The target is ribonuclease 3 from Campylobacter jejuni.

Target sequence: MKNIEKLEQSLTYEFKDKNLLIHALTHKSFKKSYNNERLEFLGDAVLDLVVGEYLFHKFAKDAEGDLSKLRAALVNEKSFAKIANSLNLGDFIFMSVAEENNGGKEKPSILSDALEAIIGAIHLEAGFEFAKTIALRLIEKNFPQIDAKILIKDYKTKLQEITQGKIGQTPQYETVRAFGPDHLKQFEIALMLDGKELARAIAGSKKEAQQMAAKIALEKLGAL

Starting binder sequence: QTEAEENLDVAKIFYRLATGMLEEAKRKFEAGETSEEVVEEMEEALRIAAGALTEAKLELRLAQ

The predicted pose of the binder on its target:
Amino acid sequence: MKNIEKLEQSLTYEFKDKNLLIHALTHKSFKKSYNNERLEFLGDAVLDLVVGEYLFHKFAKDAEGDLSKLRAALVNEKSFAKIANSLNLGDFIFMSVAEENNGGKEKPSILSDALEAIIGAIHLEAGFEFAKTIALRLIEKNFPQIDAKILIKDYKTKLQEITQGKIGQTPQYETVRAFGPDHLKQFEIALMLDGKELARAIAGSKKEAQQMAAKIALEKLGAL
Amino acid sequence: QTEAEENLDVAKIFYRLATGMLEEAKRKFEAGETSEEVVEEMEEALRIAAGALTEAKLELRLAQ
Repeated sequence: MKNIEKLEQSLTYEFKDKNLLIHALTHKSFKKSYNNERLEFLGDAVLDLVVGEYLFHKFAKDAEGDLSKLRAALVNEKSFAKIANSLNLGDFIFMSVAEENNGGKEKPSILSDALEAIIGAIHLEAGFEFAKTIALRLIEKNFPQIDAKILIKDYKTKLQEITQGKIGQTPQYETVRAFGPDHLKQFEIALMLDGKELARAIAGSKKEAQQMAAKIALEKLGAL
Repeated sequence: QTEAEENLDVAKIFYRLATGMLEEAKRKFEAGETSEEVVEEMEEALRIAAGALTEAKLELRLAQ
């Protein structure tokens, strides 16, 4: 039997109806007449509003386009999986033996869905303000500095905005070499501006290496 | 083009970018659109870029 009281302590919320929490923790592979999908649907809407309102107030000077990017960077599977891992949520999710053997406790999709379902469940039982308070605490604990630079993973676009805006130049990314076996292929990318190399990175795809090179240039500029 | 000349050109690019970023941060701070901490970060970035530019100029002279 899973110790759900330990999860409630981590959430700082004690469910009046324990079956509601168990419902939120029940993956569809567990083959009950219920699963967490409807609670996930509700929790997704709650979290989208909570994060949207939070960013609206926290970044009062940011344009809508930047707020939308920040919300997308927080309201996503990877972010919610990180929060779920801070709660050890995988240990409390009910799933099939087959799903568990396939690494289900660590799957970002399963972890994210369960977190959303828990927020949906808290919303149903305790209302929006309680759900908002708990969600914001978990977000701030796991993302203690919500900053457009850190949450926006498109370093290439960020760098282009800076170089275009300040010196009218666009970064170019050149493949210096590709090497290694096909299943472990590595790409070395040079970031060029006005014909000069500003940074270089190696990664398992051209796109990832380009993003890493842009990140290095942004770090040199103090723009991260 | 020599390595010293290339390094100078790169240092100039970073200096121009750091200068522009500081100017924008100052404008935004005066408009209430950013924090004093952001301005301080850009000032530090410019100091580093200026130092690198000075070093690159010296190394070019020594290579001649």

All structures and all changes in binding described here are computed predictions, with no measurement to confirm them.

The first mutant, M21E, is expected to be a weaker binder than the starting design. It replaces a hydrophobic methionine in the binder's first helix with a charged glutamate. Neither version settles into a reliable position on the target, so contacts cannot explain the difference. The starting design remains the incumbent.

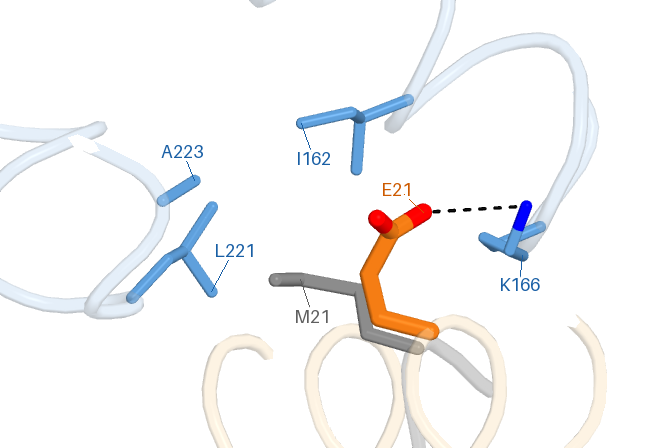
M21E near target Ile162, Lys166, Leu221 and Ala223, with the old side chain in gray, the new one in orange and the target's residues in blue. In every panel, a dashed line is a polar contact in that particular model; the text goes by what most predictions agree on, which may be fewer bonds.

With A45F, predicted affinity falls. A bulky aromatic ring replaces a methyl group in the binder's second helix, but the placement on the target is uncertain both before and after, leaving no dependable contacts to interpret. The mutation is dropped.

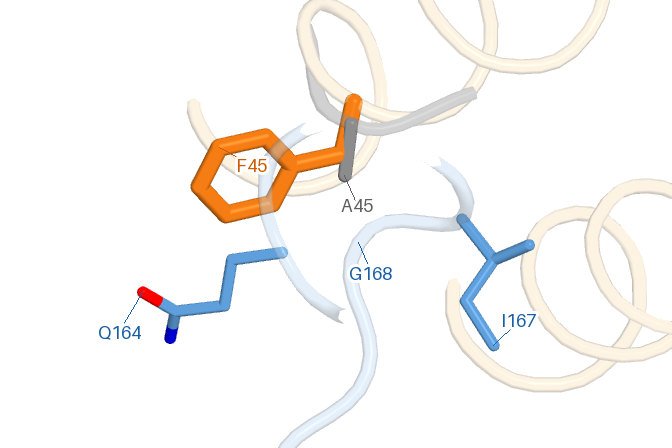
A45F near target Gln164, Ile167 and Gly168, with the old binder laid onto the new pose.

M42R brings a large predicted gain. The binder now takes up a well-defined position, in which Arg42, on the second helix, hydrogen-bonds to the backbone of Gly222 in a target loop. Arginine offers hydrogen-bond donors at the end of a long side chain, which methionine lacks, and this bond may help fix the binder in place. The mutant becomes the incumbent.

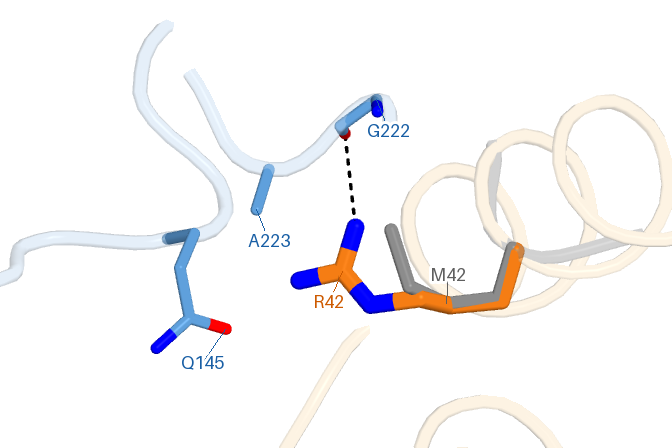
M42R with target Gln145, Gly222 and Ala223, the old binder laid onto the new pose.

F14W is expected to enhance affinity. Phe14, in the binder's first helix, already rests against target Leu198, Lys220 and Leu221, and tryptophan keeps all three while reaching Ala217. The larger ring probably fills this mostly hydrophobic site, between a target strand and helix, more completely. Binder Val10, Ile13 and Ala45 also pick up contacts with target Lys196, Leu193 and Leu221, respectively, although binder Met21 loses touch with target Ala223. Trp14 is carried forward.

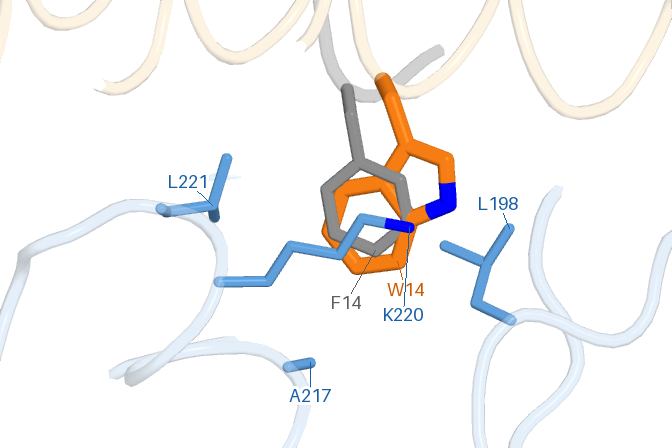
F14W with target Leu198, Ala217, Lys220 and Leu221.

Computed binding goes down with V10R. Valine at this first-helix position packs against target Lys196, whereas arginine only grazes that lysine and its strand neighbours Glu197 and Leu198. The likely cost is the loss of compact nonpolar packing, with no salt bridge to Glu197 in return. Val10 stays.

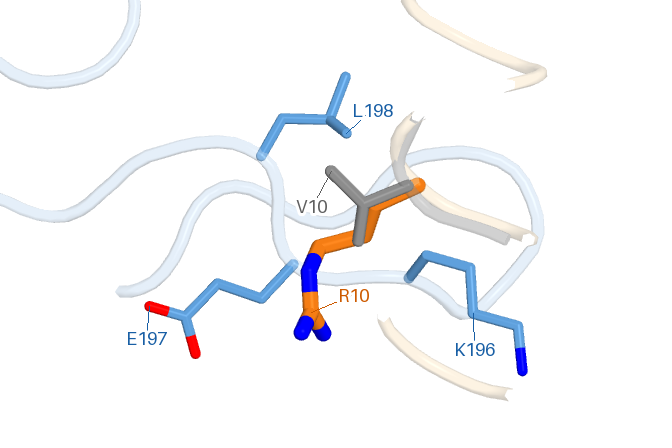
V10R with target Lys196, Glu197 and Leu198.

W14L is expected to reduce affinity sharply. Binder Trp14 spans target Leu198, Ala217, Lys220 and Leu221, and with leucine in its place the whole binder no longer docks reliably. Tryptophan is thus favored over both phenylalanine and leucine, suggesting that the site needs a broad aromatic surface and that hydrophobicity alone is insufficient. The incumbent keeps Trp14.

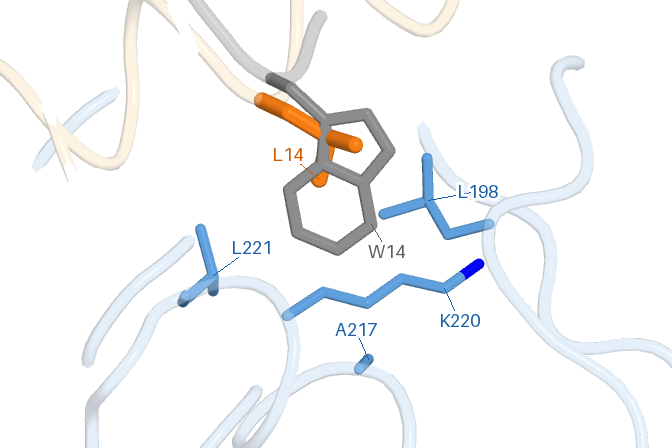
W14L with target Leu198, Ala217, Lys220 and Leu221.

For R16F, the predicted loss is large. Arg16, in the binder's first helix, lies against target Ile167, but the phenylalanine hardly reaches it. A flexible arginine can presumably lay its carbon chain on the isoleucine while leaving its charge in water, which a rigid ring cannot imitate. That one weakened contact may not account for so large a drop. The mutation is discarded.

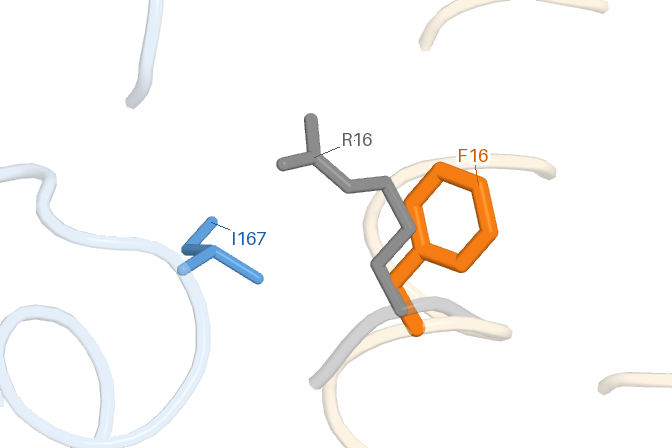
R16F with target Ile167.

Predicted affinity rises with M21L. The binder's methionine packs against target Ile162, and leucine holds that contact while adding Leu221. Its branched, less flexible side chain seems well suited to bridging these two hydrophobic helix residues. A preference for nonpolar packing would also fit the earlier glutamate result, though that mutant had no reliable pose. Leu21 joins Trp14 and Arg42 in the incumbent.

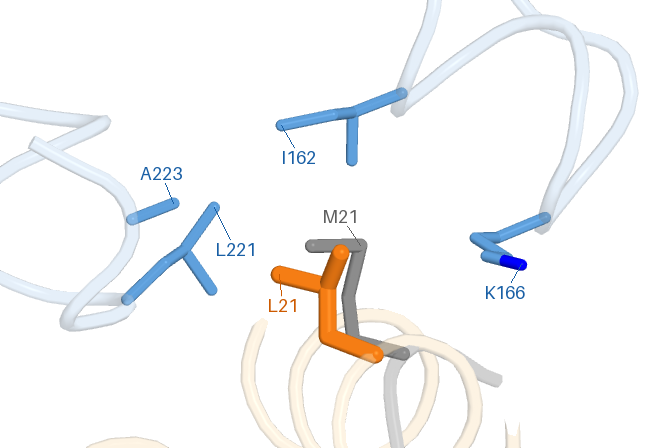
M21L with target Ile162, Lys166, Leu221 and Ala223.

The I13W mutant is expected to be a much weaker binder. Ile13, in the binder's first helix, sits against target Lys196 and Leu198. Tryptophan retains Lys196 and spreads to Ile167, Gln169, Leu193 and Asp194, but gives up Leu198. Touching more residues does not guarantee a better fit: the ring may be too large for the isoleucine's space and so be pushed toward more polar surroundings. Ile13 is retained.

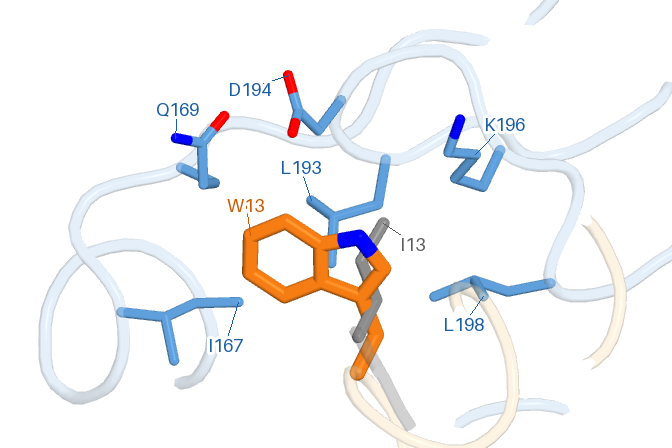
I13W with target Ile167, Gln169, Leu193, Asp194, Lys196 and Leu198.

V38Y gives a predicted loss. Val38, in the binder's second helix, only brushes target Gln145, and tyrosine finds no lasting partner. Meanwhile, binder Arg42 shifts its packing from target Ala223 to Gly222, and binder Ala45 comes away from target Leu221. The added bulk appears to disturb the seating of this helix without contributing a contact, and the incumbent is unchanged.

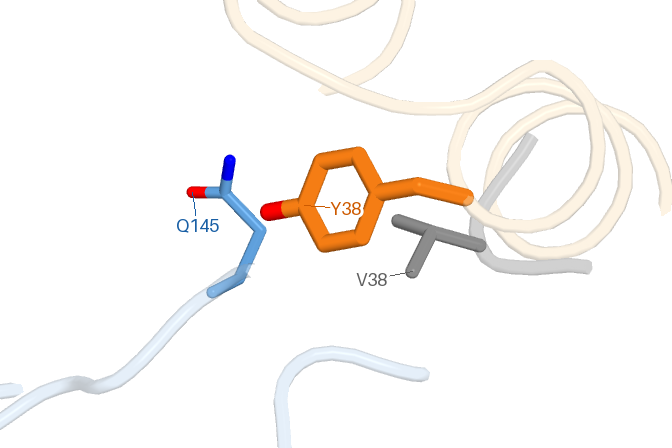
V38Y with target Gln145.

Computed binding goes down steeply with R42W. Binder Arg42 hydrogen-bonds to the target's Gly222 backbone and packs against Ala223. Tryptophan touches both residues but makes no such bond, and binder Ala45 again loses target Leu221. Since methionine and tryptophan both fare far worse than arginine, this loop probably calls for a long, flexible hydrogen-bond donor more than for hydrophobic bulk. Arg42 stays.

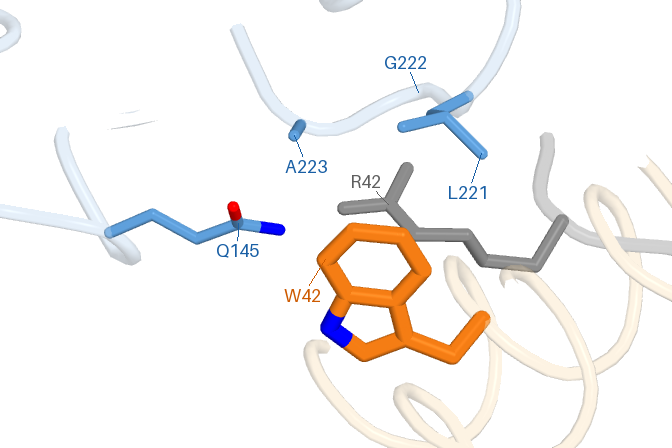
R42W with target Gln145, Leu221, Gly222 and Ala223.

The double mutant E6Y+I48K is expected to enhance affinity. In the binder's first helix, Glu6 packs against target Lys196 and forms a salt bridge with it. Tyrosine keeps the packing and exchanges the salt bridge for a hydrogen bond to the backbone of target Glu197, a plausible fit for a ring tipped with a hydroxyl. Position 48, in the second helix, has no persistent target contact as either isoleucine or lysine. The visible interface change is at position 6, but neither mutation is tested alone, so the credit cannot be assigned. Both enter the incumbent.

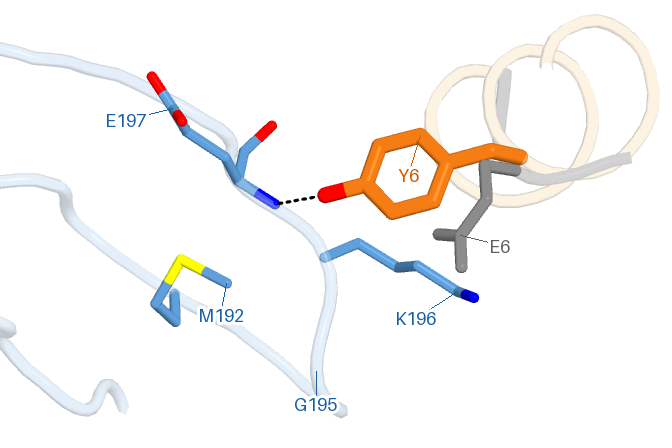
E6Y, from the E6Y+I48K mutant, with target Met192, Gly195, Lys196 and Glu197.

K26R leaves predicted affinity essentially unchanged. This first-helix position has no stable contact with the target before or after, and the swap preserves the positive charge, so little effect is unsurprising. The incumbent keeps Lys26.

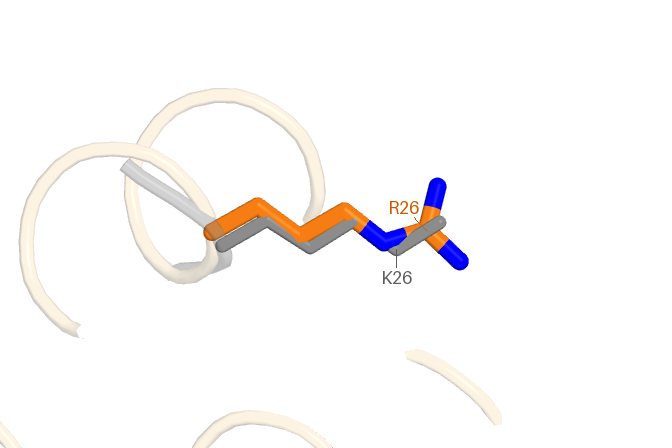
K26R, with no target residue close enough to be drawn.

With E24R, predicted affinity falls sharply. Glu24, in the binder's first helix, packs against target Lys166 and forms a salt bridge with it. Arginine removes that pairing and puts a positive charge beside the lysine, likely turning attraction into repulsion. A new hydrogen bond from the backbone of binder Gly20 to the same lysine does not appear to compensate. Glu24 is kept.

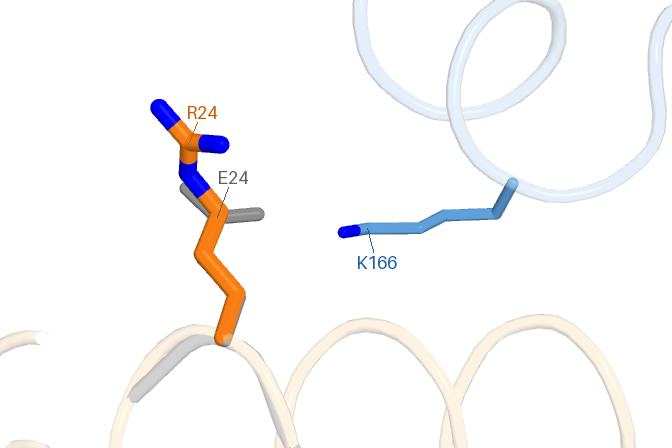
E24R with target Lys166, the old binder laid onto the new pose.

K26R+T34V makes no clear difference to computed binding. Binder position 26 again stays clear of the target. In the binder's loop, Thr34 hydrogen-bonds to target Gln145, and valine, lacking the hydroxyl, loses that contact. Binder Glu41 gains a hydrogen bond to Gln145, which may offset the loss. As K26R is neutral alone, the threonine seems dispensable, but neither mutation is adopted.

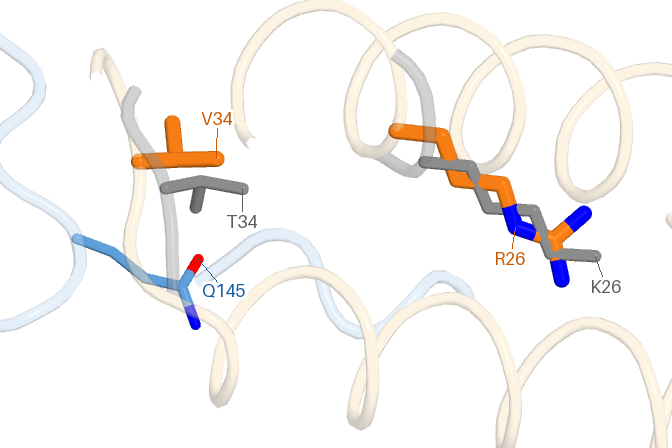
T34V, from the K26R+T34V mutant, with target Gln145.

The best design overall is the incumbent carrying E6Y+F14W+M21L+M42R+I48K. It is expected to be a much stronger binder than the starting design, and its modelled interface is well defined.

Final binder sequence: QTEAEYNLDVAKIWYRLATGLLEEAKRKFEAGETSEEVVEEREEALRKAAGALTEAKLELRLAQ

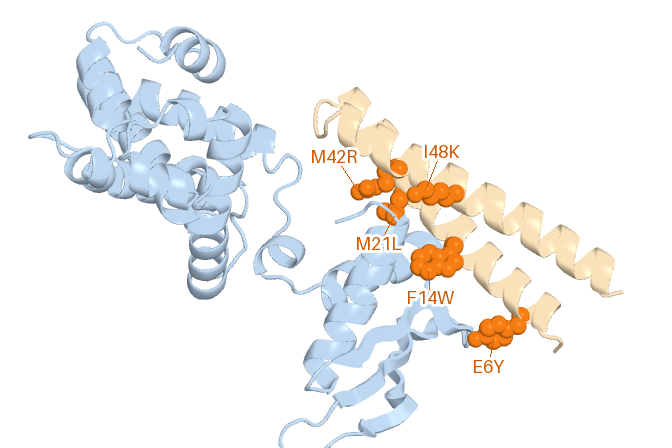
The whole final complex, with the target in pale blue, the binder in pale orange and the side chains that differ from the start as orange spheres.

The predictions favor a binder that lays one helix across the hydrophobic surface formed by target Ile162, Ile167, Leu193, Leu198, Ala217 and Leu221. At the centre, binder position 14 does best with a large aromatic, tryptophan. Around it, aliphatic side chains are preferred: valine at 10, isoleucine at 13 and leucine at 21. Binder Leu17 also packs against target Thr163, Ile167 and Leu221, though no mutant tests it.

At the edges, the predictions favor specific polar partners: on the binder, arginine at 42 for the target's Gly222 backbone, glutamate at 24 for target Lys166, and arginine over phenylalanine at 16 beside target Ile167. Binder Tyr6 bonds to the target's Glu197 backbone, although it is supported only together with Lys48, and the untested binder Asp9 pairs with target Lys196. Binder positions 26 and 34 tolerate the conservative swaps tried.

The changes to avoid, on these predictions, are a smaller side chain at binder position 14, arginine at 10, tryptophan at 13 or 42, tyrosine at 38, and more positive charge near target Lys166, which already has binder Arg27 close by. Added bulk is favored where it extends existing packing, and disfavored where it displaces a close contact or a hydrogen bond.